The target was a BRCT domain-containing protein from Bacillaceae. Its site was a largely helical surface, bordered by loops, where hydrophobic side chains lay among glutamates. The binder was a nanobody, numbered here sequentially along its chain, as is the target. All structures and binding outcomes below were calculated, and none was measured.

Target sequence: MTGKFKSLSLKDETFVFTGKLSFLVRKEAIKEVLLRSGKCNDYVTKKTTYVVAGLEDFQNFIKGTKSTKLKKAEKYITNGVKLKIINEQEFLELLEM

Starting nanobody: QVQLVESGGGLVQPGGSLRLSCVDSRSISSNDWKNWYRQAPGKERELVAALTSKGKAYYADSVKGRFTISRDNAKNTVYLQMRDLKPEDTAVYYCNLENVRDPGNSPWGQGTQVTVSS

Computed backbone of the complex, before any changes:
């Protein structure tokens, strides 16, 4: 058996990516989510559970300057939707890790 | 007070090596990610290497195979070993600790200059 390890299942998790990731290209990040039975969308919806922000977008979010996707995500959070805005390190933790 | 101290930068020829150090006089939590960033003139800061709380290393494609991140828990020190340095590696290098349980509140050091030039 190969040494590939599948971490915790991402079943019922839906991911949206915003901004460039530092360690993964977008297609690789999507592949890792799909391998764990998660879903990926281009748009933030009420079903989105994670918005993964690249370094620049995440730093800007902390400072209060937000991308369109992050503005929509924050609006949903304010309205009680259970979604989290995370950075790439947190995303990698979810994958394995 | 800033508690991170980067050191080990300098001027080096292409193909050379440097080892950067990052010392945190505060306790380094086992939950912290250890990160190295760099910022070249006129560019955004980029994340080039990280060591997870479980000890797995990640690298940006631009440095993969040339840079190695490591830690010495007894010394509260994180290292970035840089080999086969190239002019595009010229930047101020910063270390940063990311607490997964409190993201976005990581302290910054002053940085250490790395210059790769003939």
């Amino acid at each position: 058996m190969t040494g590939k390890f599948k971490s915790l299942s991402l079943k019922d998790e839906t991911f949206v990516f915003t901004g460039k990731l530092s360690f993964l290209v977008r297609k690789e990040a999507i592949k890792e989510v799909l391998l764990r039975s998660g879903k990926c969308n281009d748009y933030v919806t009420k079903k989105t559970t994670y918005v993964v922000a690249g370094l620049e977008d995440f730093q800007n979010f902390i400072k209060g300057t937000k991308s369109t996707k992050l503005k929509k995500a924050e609006k949903y959070i304010t309205n009680g939707v259970k979604l989290k805005i995370i950075n790439e390190q947190e995303f990698l933790e979810l994958l394995e890790m | 007070q800033v508690q991170l101290v980067e050191s080990g930068g300098g001027l080096v020829q292409p193909g050379g090596s440097l080892r950067l150090s990052c010392v945190d006089s505060r306790s380094i939590s086992s939950n912290d990610w250890k990160n190295w960033y760099r910022q070249a003139p006129g560019k955004e800061r980029e994340l080039v290497a990280a060591l997870t709380s479980k000890g797995k290393a990640y690298y940006a494609d631009s440095v993969k195979g040339r840079f190695t991140i490591s830690r010495d828990n007894a010394k509260n020190t994180v290292y970035l070993q840089m080999r086969d340095l190239k002019p595009e590696d010229t930047a101020v290098y910063y270390c940063n600790l990311e607490n997964v349980r409190d993201p976005g509140n990581s302290p910054w050091g002053q940085g250490t200059q790395v210059t790769v030039s003939s």

In the starting model, the binder's Trp33 lay against the target's Gln89, Leu92 and Glu93 and hydrogen-bonded to Glu93. Binder residues Leu47, Ala50 and Tyr58 gathered around the target's Phe23, while Asn35 and Glu98 hydrogen-bonded to the target's Gln89 and Asn87, respectively. Each mutant was built on and compared with the best design so far, the incumbent. Swaps always name binder residues, and the partners they touch belong to the target.

T52S shortened a CDR2 threonine that had no stable contact with the target. The mutant was a far better predicted binder and became the incumbent. Ser52 found no stable partner either, so the contacts did not explain the gain. Losing a methyl group may have let the loop settle differently.

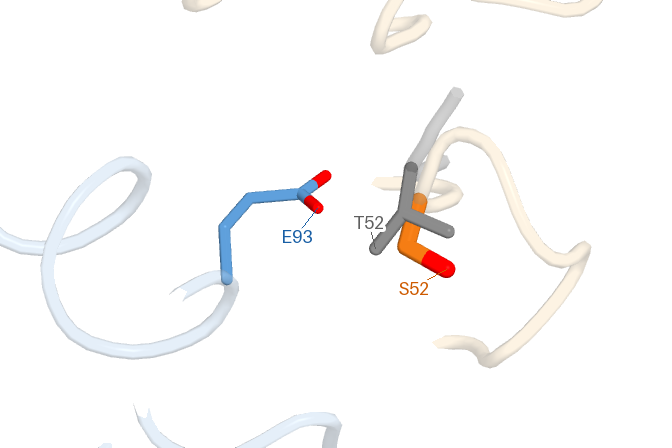
T52S is shown near Glu93, with the old side chain gray, the new one orange and target residues blue. Each close-up shows one of several predicted models, with close polar atoms joined by dashes; the text counts only contacts that most of the models share.

Y58A+V100I changed two contact residues. In CDR2, Tyr58 had rested on Phe23 and Leu92 and hydrogen-bonded to the Met97 backbone; in CDR3, Val100 had touched Glu90 and Glu93. The calculation strongly disfavored the pair, and no reliable pose emerged. Removing the aromatic ring plausibly uncovered a hydrophobic patch, though the larger isoleucine could have contributed.

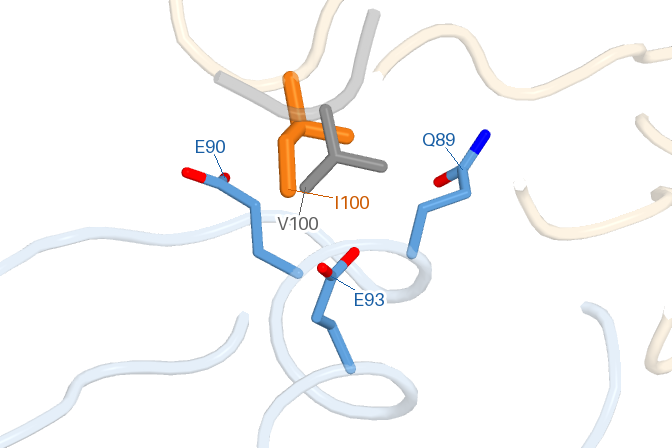
V100I is shown with the target's Gln89, Glu90 and Glu93.

S53T+G104L altered Ser53, which hydrogen-bonded to Glu93, and Gly104, which had no lasting contact. This was a better predicted binder, and both swaps were carried forward. Thr53 only grazed Glu93, but Leu104 reached Ile62. The binder's Glu98 gained hydrogen bonds to Asn87 and Gln89, and its Arg101 formed a salt bridge with Glu93 as Val100 left that residue. Added hydrophobic contact and charge pairing probably helped, but neither swap was tested alone.

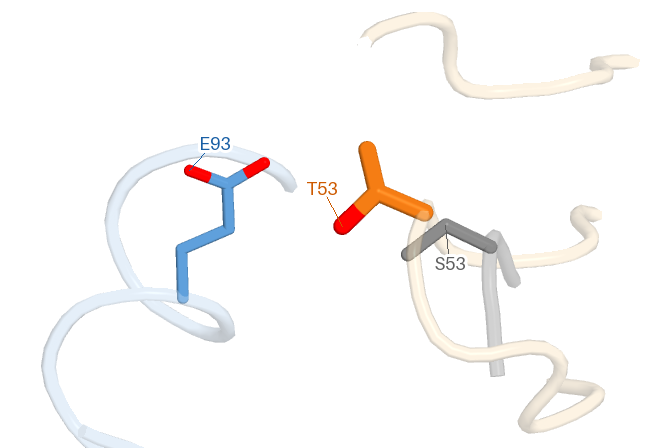
S53T is shown beside the target's Glu93.

T53V replaced the hydroxyl of Thr53, a residue at the fringe of Glu93, with a methyl group. Predicted binding was essentially unchanged, and threonine stayed. Valine made the same glancing contact, suggesting that the hydroxyl had contributed little.

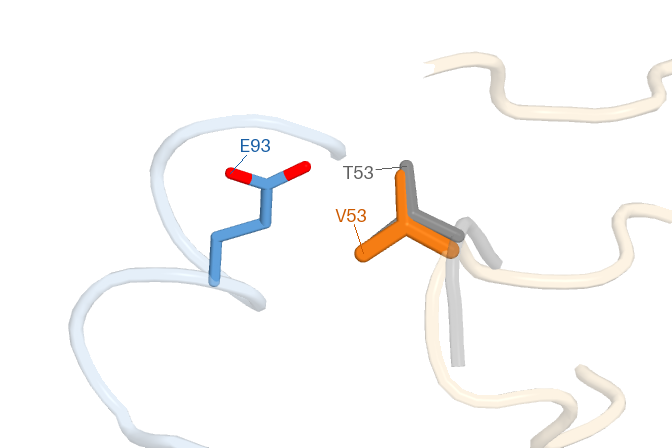
T53V is shown next to the target's Glu93.

In N35H+P103V, the outgoing CDR1 asparagine had hydrogen-bonded to Gln89, and the CDR3 proline had leaned on Phe58 and Ile62. The result was a poorer predicted binder and was set aside. His35 kept the Gln89 bond, but Val103 made no stable contact. The binder's Arg101 traded Glu93 for Glu90 and the Ile85 backbone, while Val100 lost Glu90. Proline may have both supplied hydrophobic contact and held CDR3 in shape, although an effect of histidine could not be excluded.

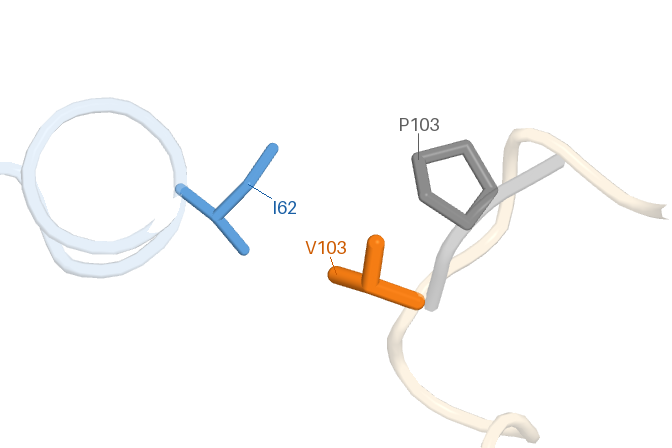
P103V is shown near the target's Ile62, with the old binder laid onto the new pose.

N35S+Y58I+R101S involved Asn35, bonded to Gln89; Tyr58, which covered Phe23 and Leu92 and by now hydrogen-bonded to Glu96; and Arg101, paired with Glu93. The calculation heavily disfavored this mutant and could not place it with confidence. A shorter polar group, a lost ring and a lost positive charge were all plausible causes.

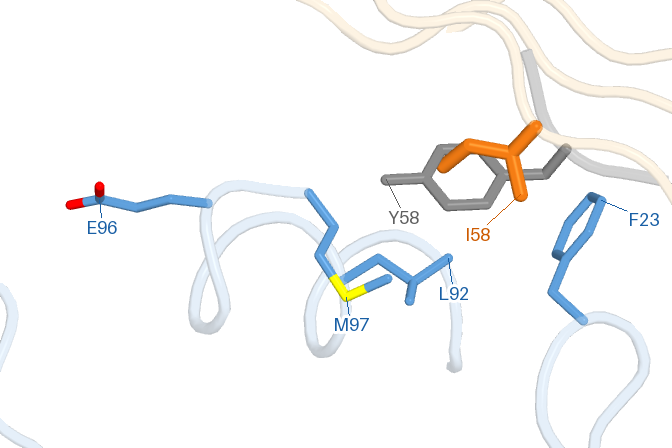
Y58I is shown among the target's Phe23, Leu92, Glu96 and Met97.

N35I+A50L+T53D changed the asparagine bonded to Gln89, the alanine against Phe23 and the threonine skimming Glu93. It was a much poorer predicted binder, with no dependable pose. Isoleucine could not supply the side-chain hydrogen bond, leucine may have crowded Phe23, and aspartate may have repelled Glu93. Their effects could not be separated.

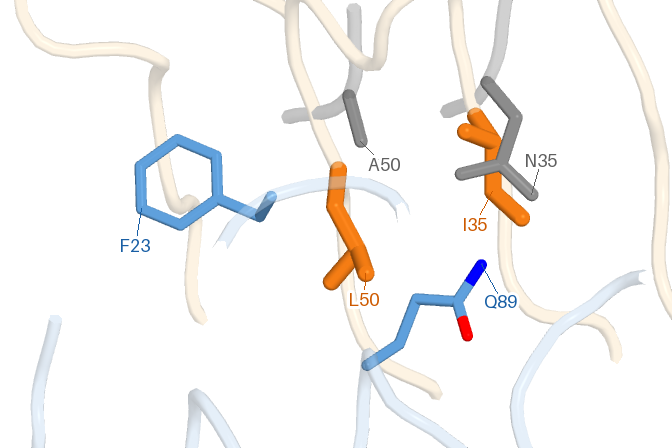
A50L and N35I are shown with the target's Phe23 and Gln89.

Y58F+V100H removed the hydroxyl from Tyr58, the partner of Phe23, Leu92 and Glu96, and replaced Val100, then nestled against Gln89 and Glu90. The calculation disfavored the combination, leaving the incumbent in place. The binder's Phe58 retained Phe23 and Leu92 and touched Met97, but had no bond to Glu96. His100 found no steady partner, and the Arg101 salt bridge disappeared. Disturbance of CDR3 seemed a likely cause, though the missing hydroxyl remained a candidate.

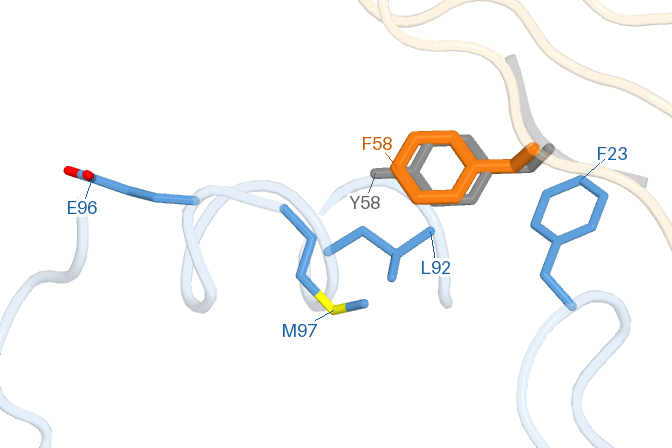
Y58F is shown against the target's Phe23, Leu92, Glu96 and Met97.

Y58E on its own put a carboxylate where tyrosine had contacted Phe23, Leu92 and Glu96. A far poorer predicted binder resulted. Glu58 still touched Phe23 and Leu92 but lost the Glu96 bond. The binder's Thr53 gained a hydrogen bond to Glu93, yet Val100 lost its packing, Arg101 lost its salt bridge, and Glu98 sat near the like-charged Glu90. A negative charge probably suited neither the hydrophobic patch nor its acidic rim.

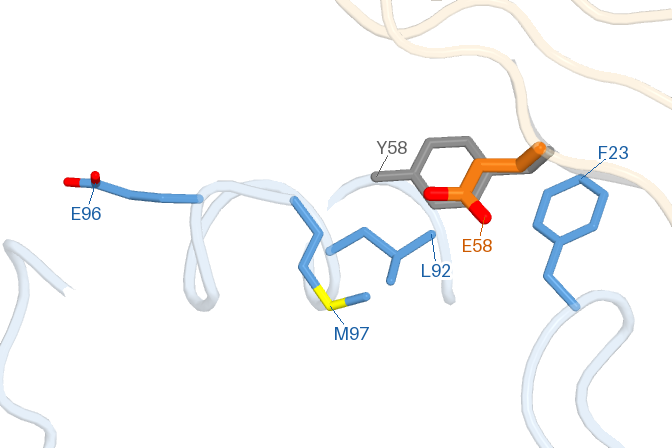
Y58E is shown with the target's Phe23, Leu92, Glu96 and Met97.

Y58F+Y59H changed that same tyrosine, with its Phe23, Leu92 and Glu96 contacts, and the adjacent Tyr59, which brushed Ser22 and Phe23. The calculation rated the mutant about level with the incumbent, which was retained. The binder's Phe58 again covered Phe23, Leu92 and Met97, while His59 just reached Phe23. The ring at position 58 therefore seemed to matter more than its hydroxyl, pointing to V100H as the likelier liability in Y58F+V100H.

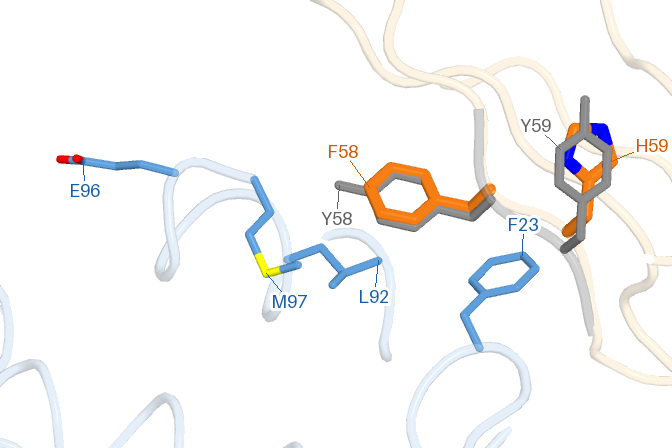
Y58F and Y59H are shown near the target's Phe23, Leu92, Glu96 and Met97.

W33N+N35L+E98V replaced the residues surrounding the target's Gln89. Trp33 had spanned Gln89, Leu92 and Glu93, bonding to the last; Asn35 had bonded to Gln89, and Glu98 to both Asn87 and Gln89. This mutant was strongly disfavored by the calculation, which gave no trustworthy complex. Losing the broad indole surface together with the neighboring polar groups probably dismantled the center of the interface.

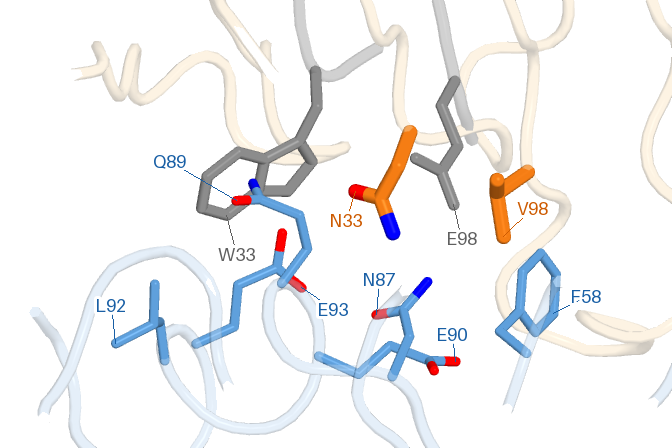
W33N and E98V are shown with the target's Phe58, Asn87, Gln89, Glu90, Leu92 and Glu93.

A50V+T53P+K56I lay entirely in CDR2, where Ala50 touched Phe23, and Thr53 and Lys56 made only marginal contact with Glu93 and Glu96, respectively. The calculation favored it, making it the new incumbent. Val50 stayed on Phe23, Pro53 remained peripheral, and Ile56 settled against Glu96. The binder's Ser52 now hydrogen-bonded to Glu96, and Lys54 to that residue's backbone. Proline may have stiffened the loop while the branched side chains improved its fit, but the credit belonged to the set.

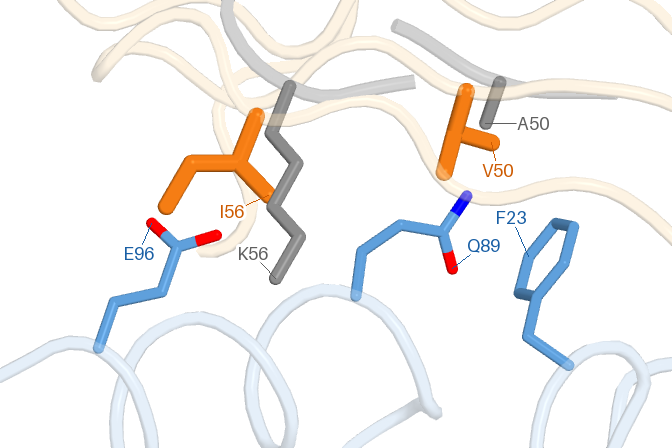
A50V and K56I are shown with the target's Phe23, Gln89 and Glu96.

W33V+I56Y+Y58V exchanged the tryptophan lying across Gln89, Leu92 and Glu93, the isoleucine on Glu96, and the tyrosine meeting Phe23, Leu92 and Glu96. The mutant proved a much poorer predicted binder, and its pose was uncertain. Valines probably could not cover Leu92 as the rings had, and Tyr56 may have added crowding.

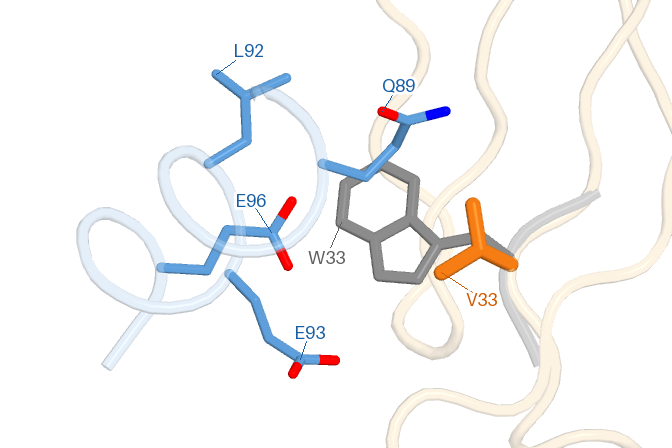
W33V is shown near the target's Gln89, Leu92, Glu93 and Glu96, with the mutant laid onto the earlier design's pose.

L104M substituted a more flexible side chain for the CDR3 leucine touching Ile62. It was neither a better nor a poorer predicted binder to any clear degree, so leucine remained. Met104 held no stable contact, which suggested that reaching Ile62 from this position was dispensable.

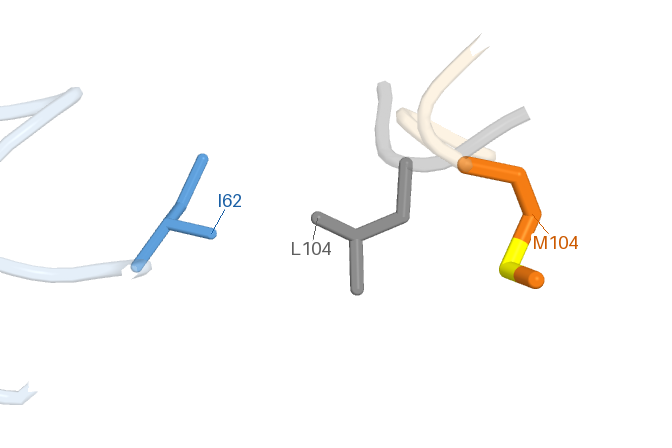
L104M is shown beside the target's Ile62.

I56Y+Y59D+V100Q altered Ile56 on Glu96, Tyr59 at the edge of Phe23, and Val100 against Gln89 and Glu90. The calculation disfavored it by a wide margin and yielded no convincing pose. Extra bulk at position 56, added negative charge near an acidic site, or a longer polar residue at position 100 could each have been responsible.

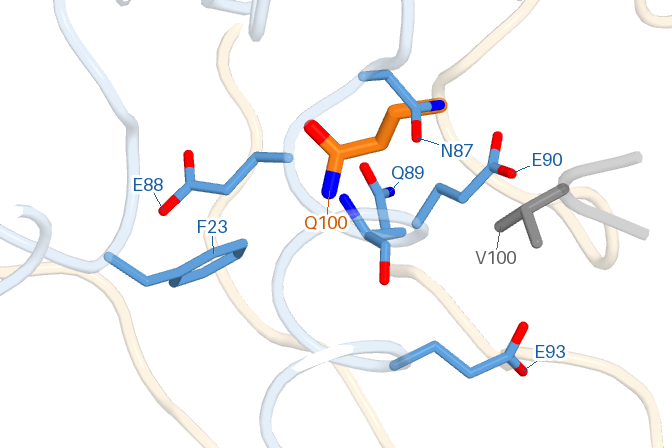
V100Q is shown with the target's Phe23, Asn87, Glu88, Gln89, Glu90 and Glu93, with the mutant laid onto the earlier design's pose.

Y58I alone exchanged the tyrosine contacting Phe23, Leu92 and Glu96 for a branched aliphatic residue. This was a far poorer predicted binder. Ile58 touched only Phe23, while the binder's Ser52 lost its Glu96 bond and Ile56 moved from Glu96 to Met97. Hydrophobicity alone apparently did not suffice: a flat ring seemed necessary to cover both Phe23 and Leu92 and support the rest of CDR2.

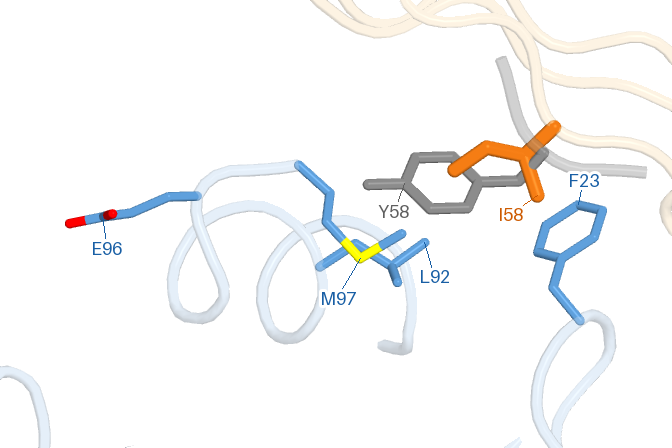
Y58I is shown alongside the target's Phe23, Leu92, Glu96 and Met97.

W33L+I56R replaced Trp33, which packed across Gln89, Leu92 and Glu93 and bonded to Glu93, along with Ile56, which rested on Glu96. The pair was sharply disfavored by the calculation, and no secure pose was found. Leucine lacked the indole's breadth and hydrogen-bond donor, a likely cost. Arginine might have complemented Glu96, but its own effect remained unknown.

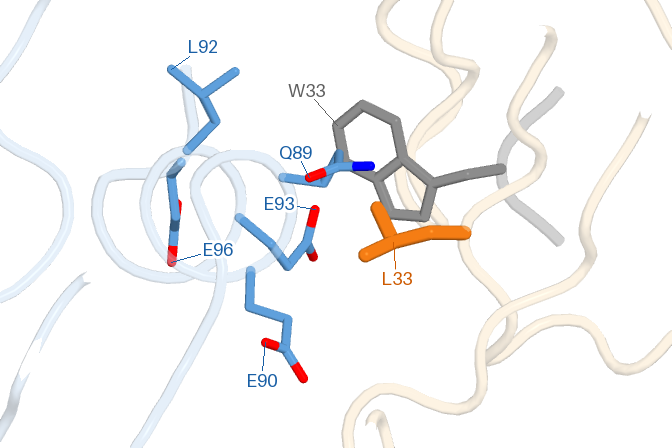
W33L is shown with the target's Gln89, Glu90, Leu92, Glu93 and Glu96.

S52D+Y59L changed the serine bonded to Glu96 and the tyrosine that skirted Phe23. The mutant came out a much poorer predicted binder that could not be reliably positioned. Aspartate would have set a carboxylate against Glu96 in place of a hydrogen-bond donor, making it the likelier, though unproven, cause.

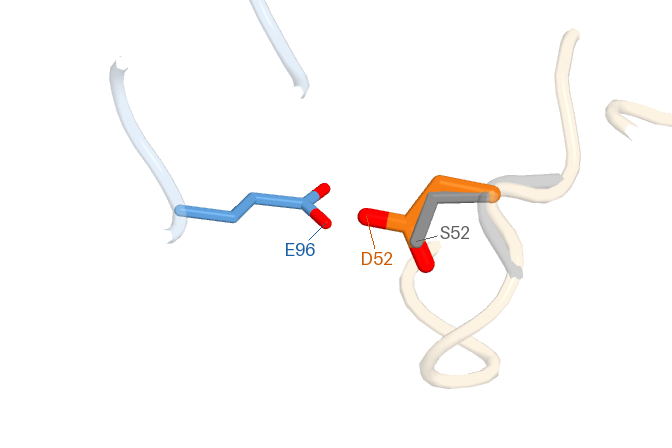
S52D is shown near the target's Glu96, with the mutant laid onto the earlier design's pose.

V50L+P53V+L104F involved the valine on Phe23, the proline bordering Glu93 and the leucine on Ile62. The calculation strongly disfavored it and left the pose unresolved. Valine had earlier been tolerated at position 53, whereas both mutants carrying Leu50 had fared badly, hinting at limited room beside Phe23. Losing proline or adding Phe104 could also have mattered.

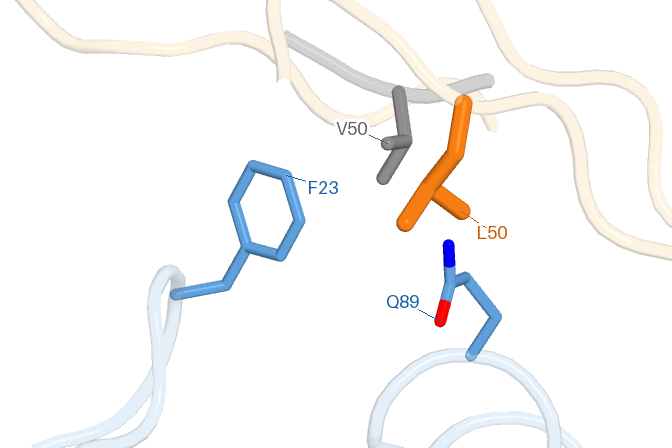
V50L is shown with the target's Phe23 and Gln89.

The best design overall carried A50V+T52S+S53P+K56I+G104L relative to the start. It was a far better predicted binder than the starting nanobody, with a confidently modelled interface.

Final nanobody: QVQLVESGGGLVQPGGSLRLSCVDSRSISSNDWKNWYRQAPGKERELVAVLSPKGIAYYADSVKGRFTISRDNAKNTVYLQMRDLKPEDTAVYYCNLENVRDPLNSPWGQGTQVTVSS

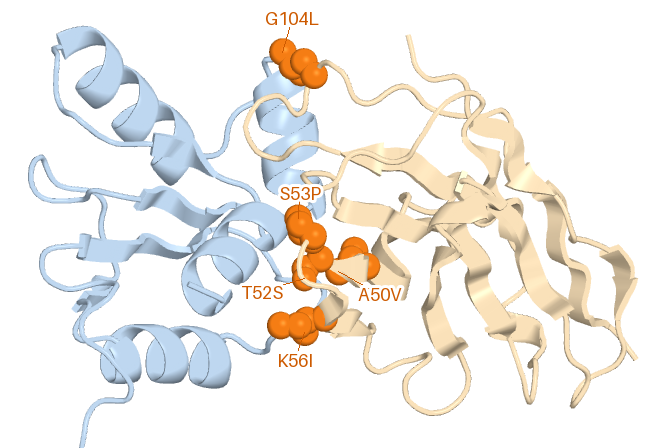
The final complex is shown with the target pale blue, the binder pale orange and the side chains that differ from the start as orange spheres.

The predictions favored an interface built on two aromatic binder residues: tryptophan at position 33, across the target's Gln89, Leu92 and Glu93, and tyrosine or phenylalanine at position 58, over Phe23 and Leu92. Evidence was most direct for position 58, since Trp33 was only ever replaced alongside other swaps. Around these, the favored designs kept Asn35 and Glu98 as hydrogen-bond partners for Gln89, a compact valine at position 100, a positive Arg101 facing Glu93, and Pro103 against the target's Phe58. In CDR2, the calculation preferred serine to threonine at position 52 and favored Val50, Pro53 and Ile56 together, with the loop closing around Glu96. Positions 53, 59 and 104 tolerated some variation.

The predictions argued against giving up either aromatic ring and against placing acidic residues in CDR2, which faced the target's Glu93 and Glu96. More tentatively, because the swaps came in combinations, they disfavored going larger than valine at positions 50 and 100 or stripping the polar groups around Gln89.